# A nanobody against a putative immunity protein from Rothia dentocariosa

The starting design was a 124-residue nanobody (VHH), modelled against a loop and nearby helices of its target, a putative immunity protein from Rothia dentocariosa. All structures and effects on binding described here came from computation, not experiment.

Target sequence: METLQSAPDPKDLTLSIDERRELIVWAADCMYRILPIFEKQYPADPRLRQGLAAVAEFNRGALSVGTMRQHALLCHATARDCETPSAQAVARACGHAIAIAHMGAHARNIERYTRKVL

Starting design: QVQLVESGGGLVQAGDSLTLSCAASGRTSDIVFMGWFRQHPGKEREFVASIYRTDGYTYYADSVKGRFTISRDDVKNMVYLQMNSLKPEDTAVYYCAATTWTNLFSPGKFSFYWGQGTQVTVSS

This is the structural model for those sequences.
Amino acid sequence: METLQSAPDPKDLTLSIDERRELIVWAADCMYRILPIFEKQYPADPRLRQGLAAVAEFNRGALSVGTMRQHALLCHATARDCETPSAQAVARACGHAIAIAHMGAHARNIERYTRKVL
Amino acid sequence: QVQLVESGGGLVQAGDSLTLSCAASGRTSDIVFMGWFRQHPGKEREFVASIYRTDGYTYYADSVKGRFTISRDDVKNMVYLQMNSLKPEDTAVYYCAATTWTNLFSPGKFSFYWGQGTQVTVSS
Repeated sequence: METLQSAPDPKDLTLSIDERRELIVWAADCMYRILPIFEKQYPADPRLRQGLAAVAEFNRGALSVGTMRQHALLCHATARDCETPSAQAVARACGHAIAIAHMGAHARNIERYTRKVL
Repeated sequence: QVQLVESGGGLVQAGDSLTLSCAASGRTSDIVFMGWFRQHPGKEREFVASIYRTDGYTYYADSVKGRFTISRDDVKNMVYLQMNSLKPEDTAVYYCAATTWTNLFSPGKFSFYWGQGTQVTVSS
């Protein structure tokens, strides 16, 4: 289990899959903290939580990078459906967090979107 | 593809308890999320409670938190809503809803499968 203080450098575009697995855990933890902002407004929309739950499966090697990309795209689709900027920012942040499976640079966007809701 | 049938509704007194049941059939292994909604006369359906299949996470509307409990039995493909301390304002048609892995990834906005509803009437 990685702590938030030990996450790999998100600016390093050459991160290995193991390093991306470390970074995505950090990102998912951040997302779970802000997820209630979205869920209070859209309690019947499972798309964000379902995508974050897939992180554990990805970390166990049970899901491909391609499947994680599909979850990330679904989070961005969710953002387009949101009626408030705060819910939209949470959905965008979740999409970027999940996209770390493909490229670690997505972690850079998490701070930007979390600032919009905190 | 997925069919949902609610049961357990009826007429009760304020303070009573009821258990609603939802039986799922068809392609039930693809279900990832189930929940309960209710519709008061002349109003839109409102969220009541939900449960995720993947991790069992539950969420409740503020108006029912502490009084209602959602649960599931994956072997029987059942979802339950235990309703305690019922109030007249809980009077509504209660609908079971589910969505599937396939629906979440379909083009366009995802949707729910819905049951036909079961009436709950709470008299004072």

Numbering runs sequentially along each chain, without an antibody scheme. The target's P43, A44, D45 and P46 lay among aromatic binder residues: F33 in CDR1, F37 and F47 in the framework, Y52 and Y59 in CDR2, and F110 and F112 in CDR3. The binder's Y52 and Y57 met target R49, while its V32 and L104 met target Q50. From CDR3, W101 and F105 reached the target helix bearing Q70, H71 and L74.

Each trial was made from, and compared with, the best design so far, called the parent.

## CDR3 and its neighbours on the target helices

Trial 1 made the mutant L104M, and predicted binding to the target was enhanced. Leucine at this CDR3 position had rested on target P46 and Q50. Methionine kept both and also reached R47 and L74, suggesting that its longer, flexible chain could span the space between the helices. Elsewhere, binder Y52 gained contact with target Q50 and binder Y57 formed a hydrogen bond to target R49, while W101 lost target H71. L104M was carried forward.

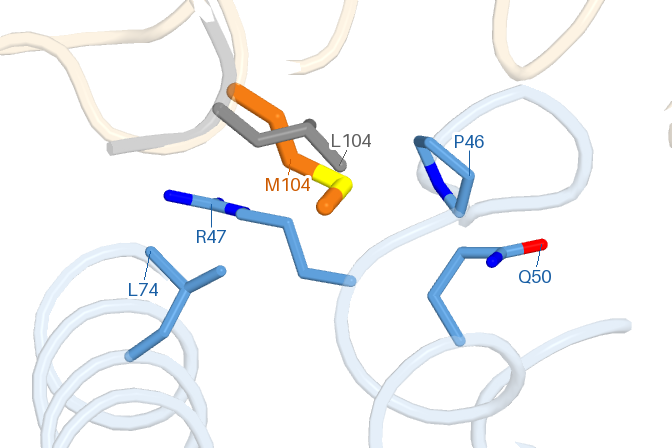
L104M beside target P46, R47, Q50 and L74, with the old side chain gray, the new one orange and target residues blue. Dashes in these pictures mark polar contacts in a single prediction; a bond that most other predictions lack is treated as absent in the text.

In trial 2 it was V32P with F105L that was evaluated, and the result was predicted to be a looser binder than the parent. Proline in CDR1 kept valine's contact with target Q50. In CDR3, phenylalanine had covered target Q70, H71 and L74, whereas leucine touched only Q70. Binder W101 regained H71, but Y57 lost its hydrogen bond to target R49. Either the reduced coverage or proline's constraint on the backbone could have been responsible, and the pair was dropped.

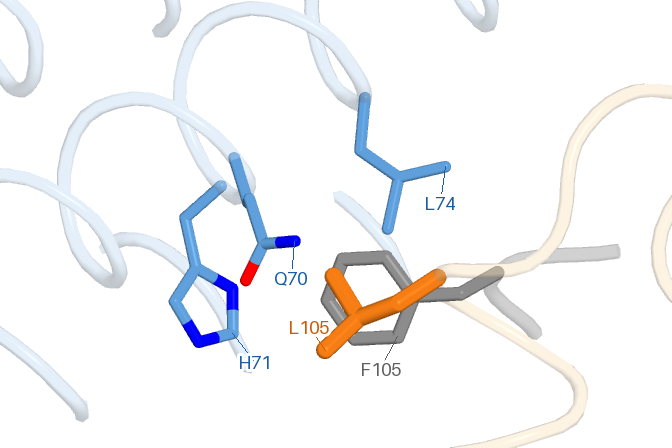
F105L beside target Q70, H71 and L74.

With F105E in place in trial 3, modelled binding was far weaker than for the parent. The phenyl ring had lain against target Q70, H71 and L74, but the variant could not be placed reliably on the target. A plausible reason is that glutamate, which is costly to strip of water, suited the nonpolar surface around L74 poorly.

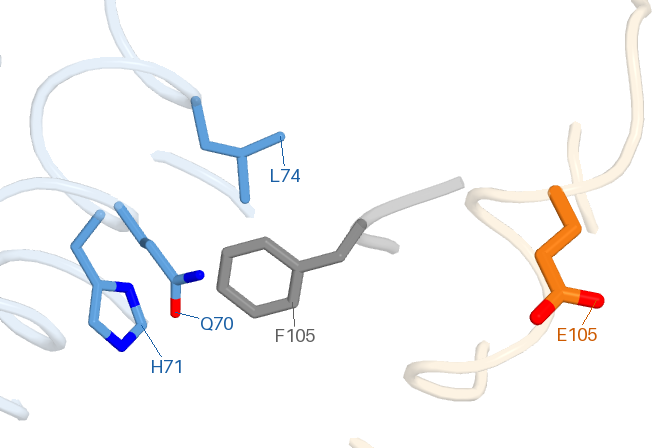
F105E laid onto the parent's pose, with target Q70, H71 and L74.

For trial 4, Y52V with W101F, predicted affinity showed a steep decline from the parent. Binder Y52 had contacted target P46, R49 and Q50, while W101 had only grazed Q50 and H71. No dependable model of the new complex emerged. Both substitutions shrank an aromatic side chain and removed a hydrogen-bond donor, and this trial could not separate their effects.

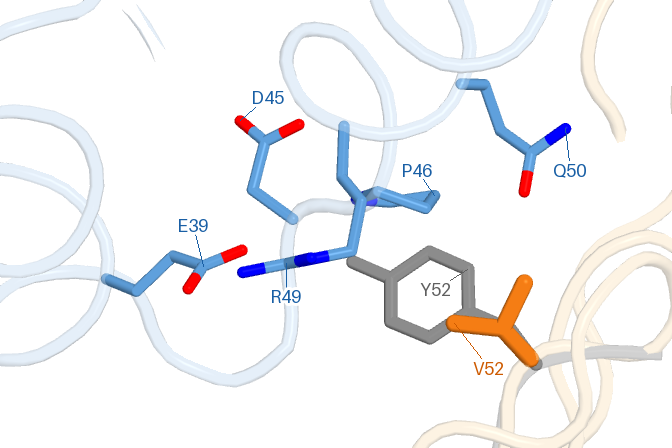
Y52V superimposed on the parent's pose, near target P46, R49 and Q50.

When M104H was engineered into the binder in trial 5, the target was predicted to find it a far looser partner. Methionine had nestled among target P46, R47, Q50 and L74, whereas the histidine variant's position was uncertain. A rigid, polar ring probably fitted badly in a space that accepted aliphatic chains. The parent still carried L104M alone.

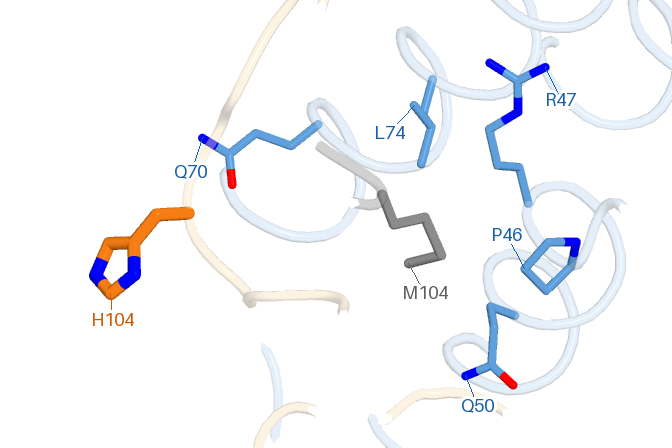
M104H laid onto the parent's pose, among target P46, R47, Q50 and L74.

Trial 6 combined T54V with F105L, and computed binding was enhanced. In CDR2, threonine's hydrogen bond to target Q50 gave way to a nonpolar contact between valine and target A53. Leucine at binder position 105 kept target Q70 and L74 but lost H71. Binder W101 settled against H71 and L74, and Y52 lost Q50.

F105L had now appeared in both a losing and a winning pair, which suggests that its companion mattered, although neither substitution here was tested alone. Both joined L104M in the parent.

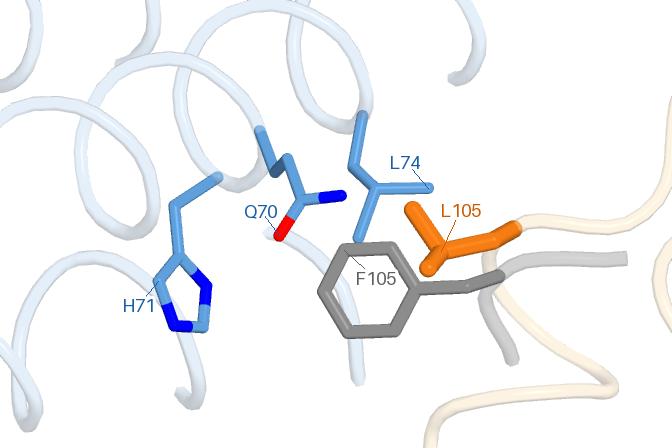
F105L against target Q70, H71 and L74.

## Aromatic side chains around the target's loop and helices

Trial 7 evaluated Y57E, which gave a binder predicted to be about as tight as the parent. Glutamate lay against target R49, as the CDR2 tyrosine had, while binder L105 lost target Q70. An acid beside an arginine looks attractive, but the opposite charges brought no evident net benefit. The parent kept Y57.

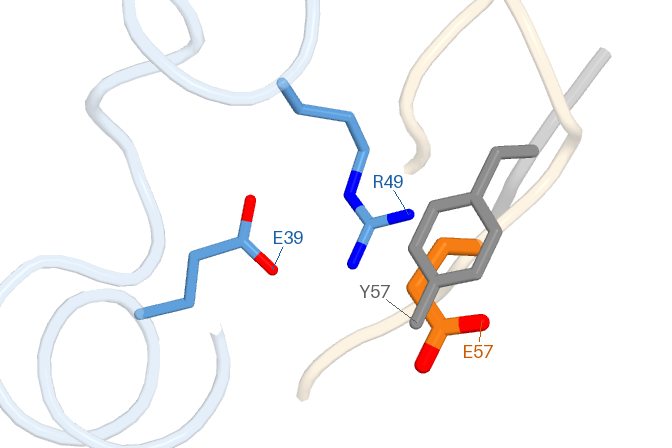
Y57E beside target E39 and R49.

With Y52V alone in trial 8, predicted binding was about the same as for the parent. Tyrosine had touched target P46 and R49, and valine retained only R49, so the ring appeared dispensable here. That cast suspicion on W101F, or on the combination, in trial 4, though the parent had changed in between. The substitution was not kept.

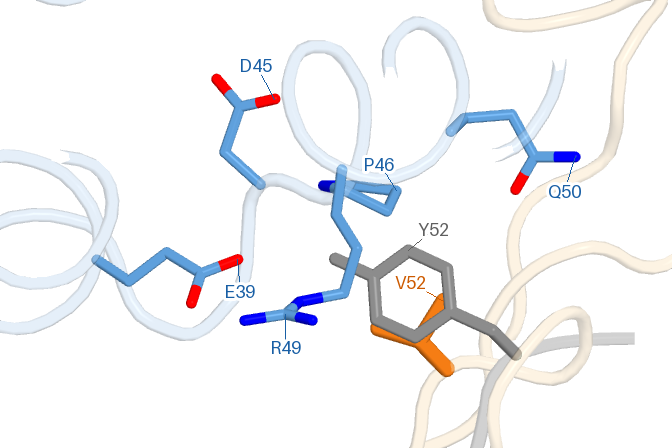
Y52V near target P46, R49 and Q50.

For F110Y with F112P, in trial 9, the affinity prediction was a large decline from the parent. These CDR3 phenylalanines had covered adjoining target residues, F110 lying on D45, P46 and R47, and F112 on A44. The variant yielded no trustworthy bound arrangement. Tyrosine may have pushed a hydroxyl into a snug site, or proline may have removed needed surface and bent the backbone.

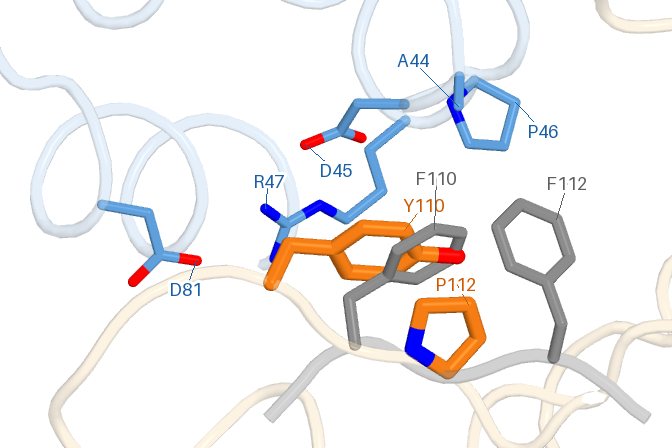
F110Y and F112P with target A44, D45, P46 and R47.

Once Y57L was introduced in trial 10, the binder was expected to be an essentially unchanged partner for the target. Leucine preserved the contact with target R49. Binder K109 gained a contact with target D81, and L105 lost Q70. Aromatic, acidic and aliphatic residues had now served about equally at position 57, implying that this contact demanded little specific chemistry. The parent stayed as it was.

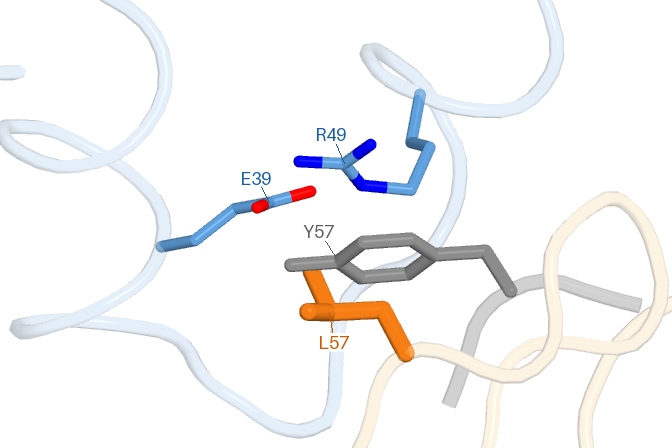
Y57L beside target E39 and R49.

Trial 11 made the mutant Y52W, and predicted binding was diminished. Tryptophan retained tyrosine's contacts with target P46 and R49 and added E39 and P43, while binder M104 picked up P46. These gains did not explain the decline, and they showed that touching more of the target need not improve a design.

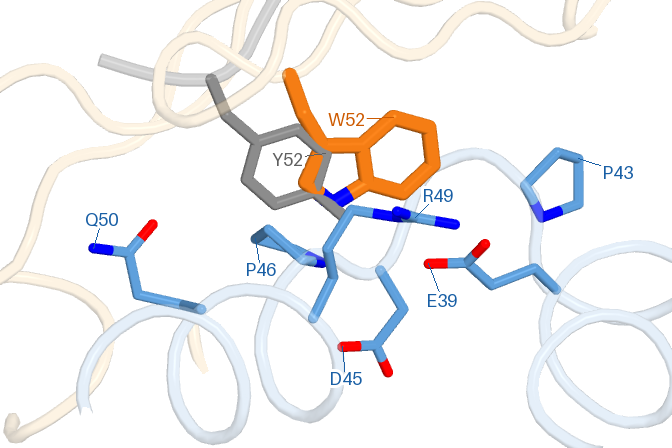
Y52W among target E39, P43, P46 and R49.

In trial 12 it was W101S with F112L that was evaluated, and the modelled binder was far looser than the parent. By this stage binder W101 lay across target Q70, H71 and L74, and F112 still rested on A44. The variant's contacts could not be established. Losing aromatic surface at separate parts of the interface was a likely cause, with each substitution's share unknown.

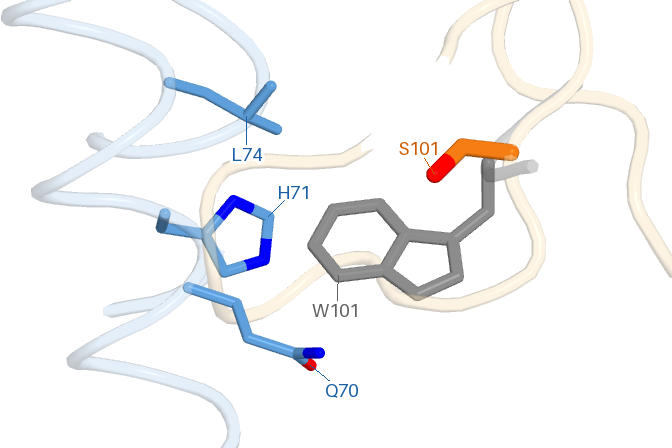
W101S laid onto the parent's pose, with target Q70, H71 and L74.

With Y52R and F110P in place in trial 13, computed binding was much weaker than for the parent. Binder Y52 had met target P46 and R49, and F110 had met D45, P46 and R47. The variant had no well-defined position on the target. Arginine may have been repelled by R49, or proline may have distorted CDR3 while leaving P46 poorly covered. The design from trial 6 remained the parent.

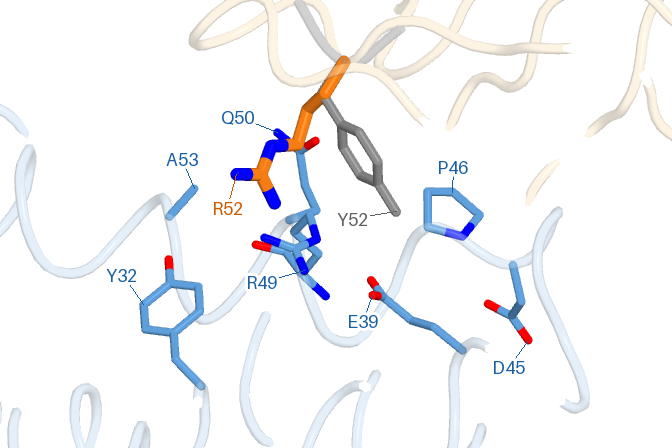
Y52R superimposed on the parent's pose, near target E39, P46, R49 and Q50.

## The surface around target P43 and the CDR3 contacts

For trial 14, Y59W with M104I, predicted affinity showed an improvement over the parent. Tyrosine in CDR2 had touched only target P43. Tryptophan extended to P36, E39 and K40 as well and formed a hydrogen bond to E39, so its broad ring and NH donor seemed well matched to this end of the helix.

Isoleucine kept methionine's contacts with target R47 and L74 but lost Q50, which binder W101 took up, and L105 lost L74. The new contacts pointed toward W59, but the gain could be assigned only to the pair. Both were carried forward.

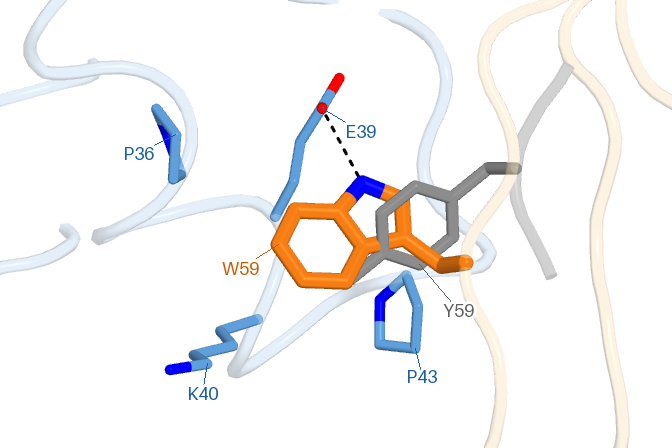
Y59W against target P36, E39, K40 and P43.

When W59I and F112Y were built in for trial 15, the target was predicted to find the binder a looser partner. Isoleucine still touched target E39 and P43 but lost P36, K40 and the hydrogen bond. Binder Y112 stayed on target A44 and added a hydrogen bond to its backbone. Binder Y52 left E39 and moved its hydrogen bond from the backbone of target P43 to that of D45, while binder D55 lost contact with R49. The decline was consistent with a useful role for W59, although F112Y could also have contributed. Neither was kept.

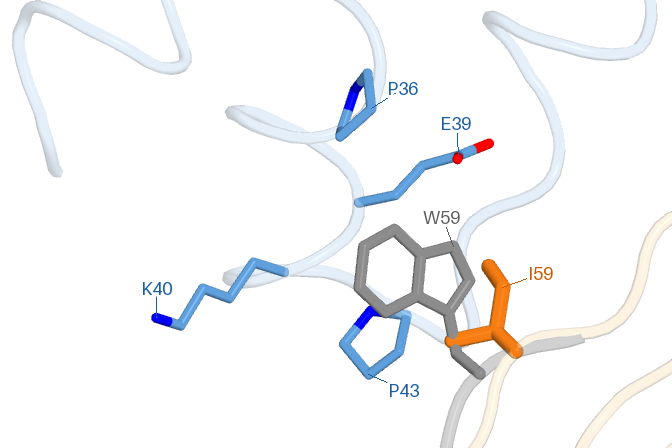
W59I against target P36, E39, K40 and P43.

## The interface as a whole

The best design came from trial 14 and differed from the start by T54V, Y59W, L104I and F105L. It was predicted to bind far better than the starting design, and its interface, which included a salt bridge between binder D55 and target R49, was modelled with confidence.

Final design: QVQLVESGGGLVQAGDSLTLSCAASGRTSDIVFMGWFRQHPGKEREFVASIYRVDGYTWYADSVKGRFTISRDDVKNMVYLQMNSLKPEDTAVYYCAATTWTNILSPGKFSFYWGQGTQVTVSS

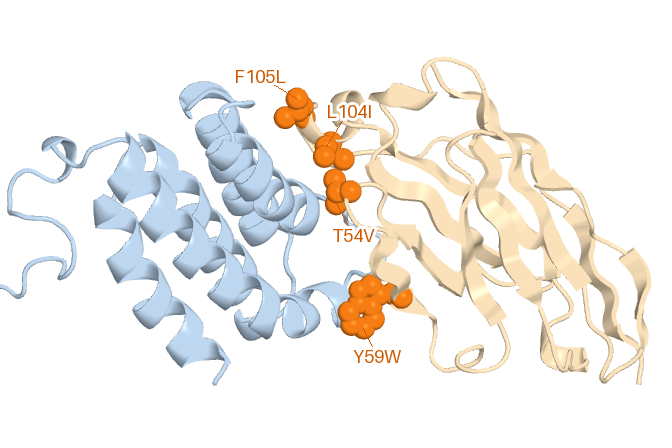
The final complex, with the target pale blue, the binder pale orange and side chains that differ from the start as orange spheres.

The predictions favored a binder that covered the target from P43 to R47 with aromatic rings and offered nonpolar side chains near target L74. In CDR3 this meant keeping W101, F110 and F112, although these were only ever changed in paired substitutions. Position 104 suited an aliphatic residue such as methionine or isoleucine, and 105 a nonpolar one such as leucine or phenylalanine. In CDR2, the favored combinations put valine at 54 against target A53 and tryptophan at 59 against target E39 and its neighbours. Position 52 accepted tyrosine or valine, and 57 was permissive.

The predictions argued against histidine at 104, glutamate at 105 and the extra bulk of tryptophan at 52. They also disfavored every pair that introduced a proline or shrank W101.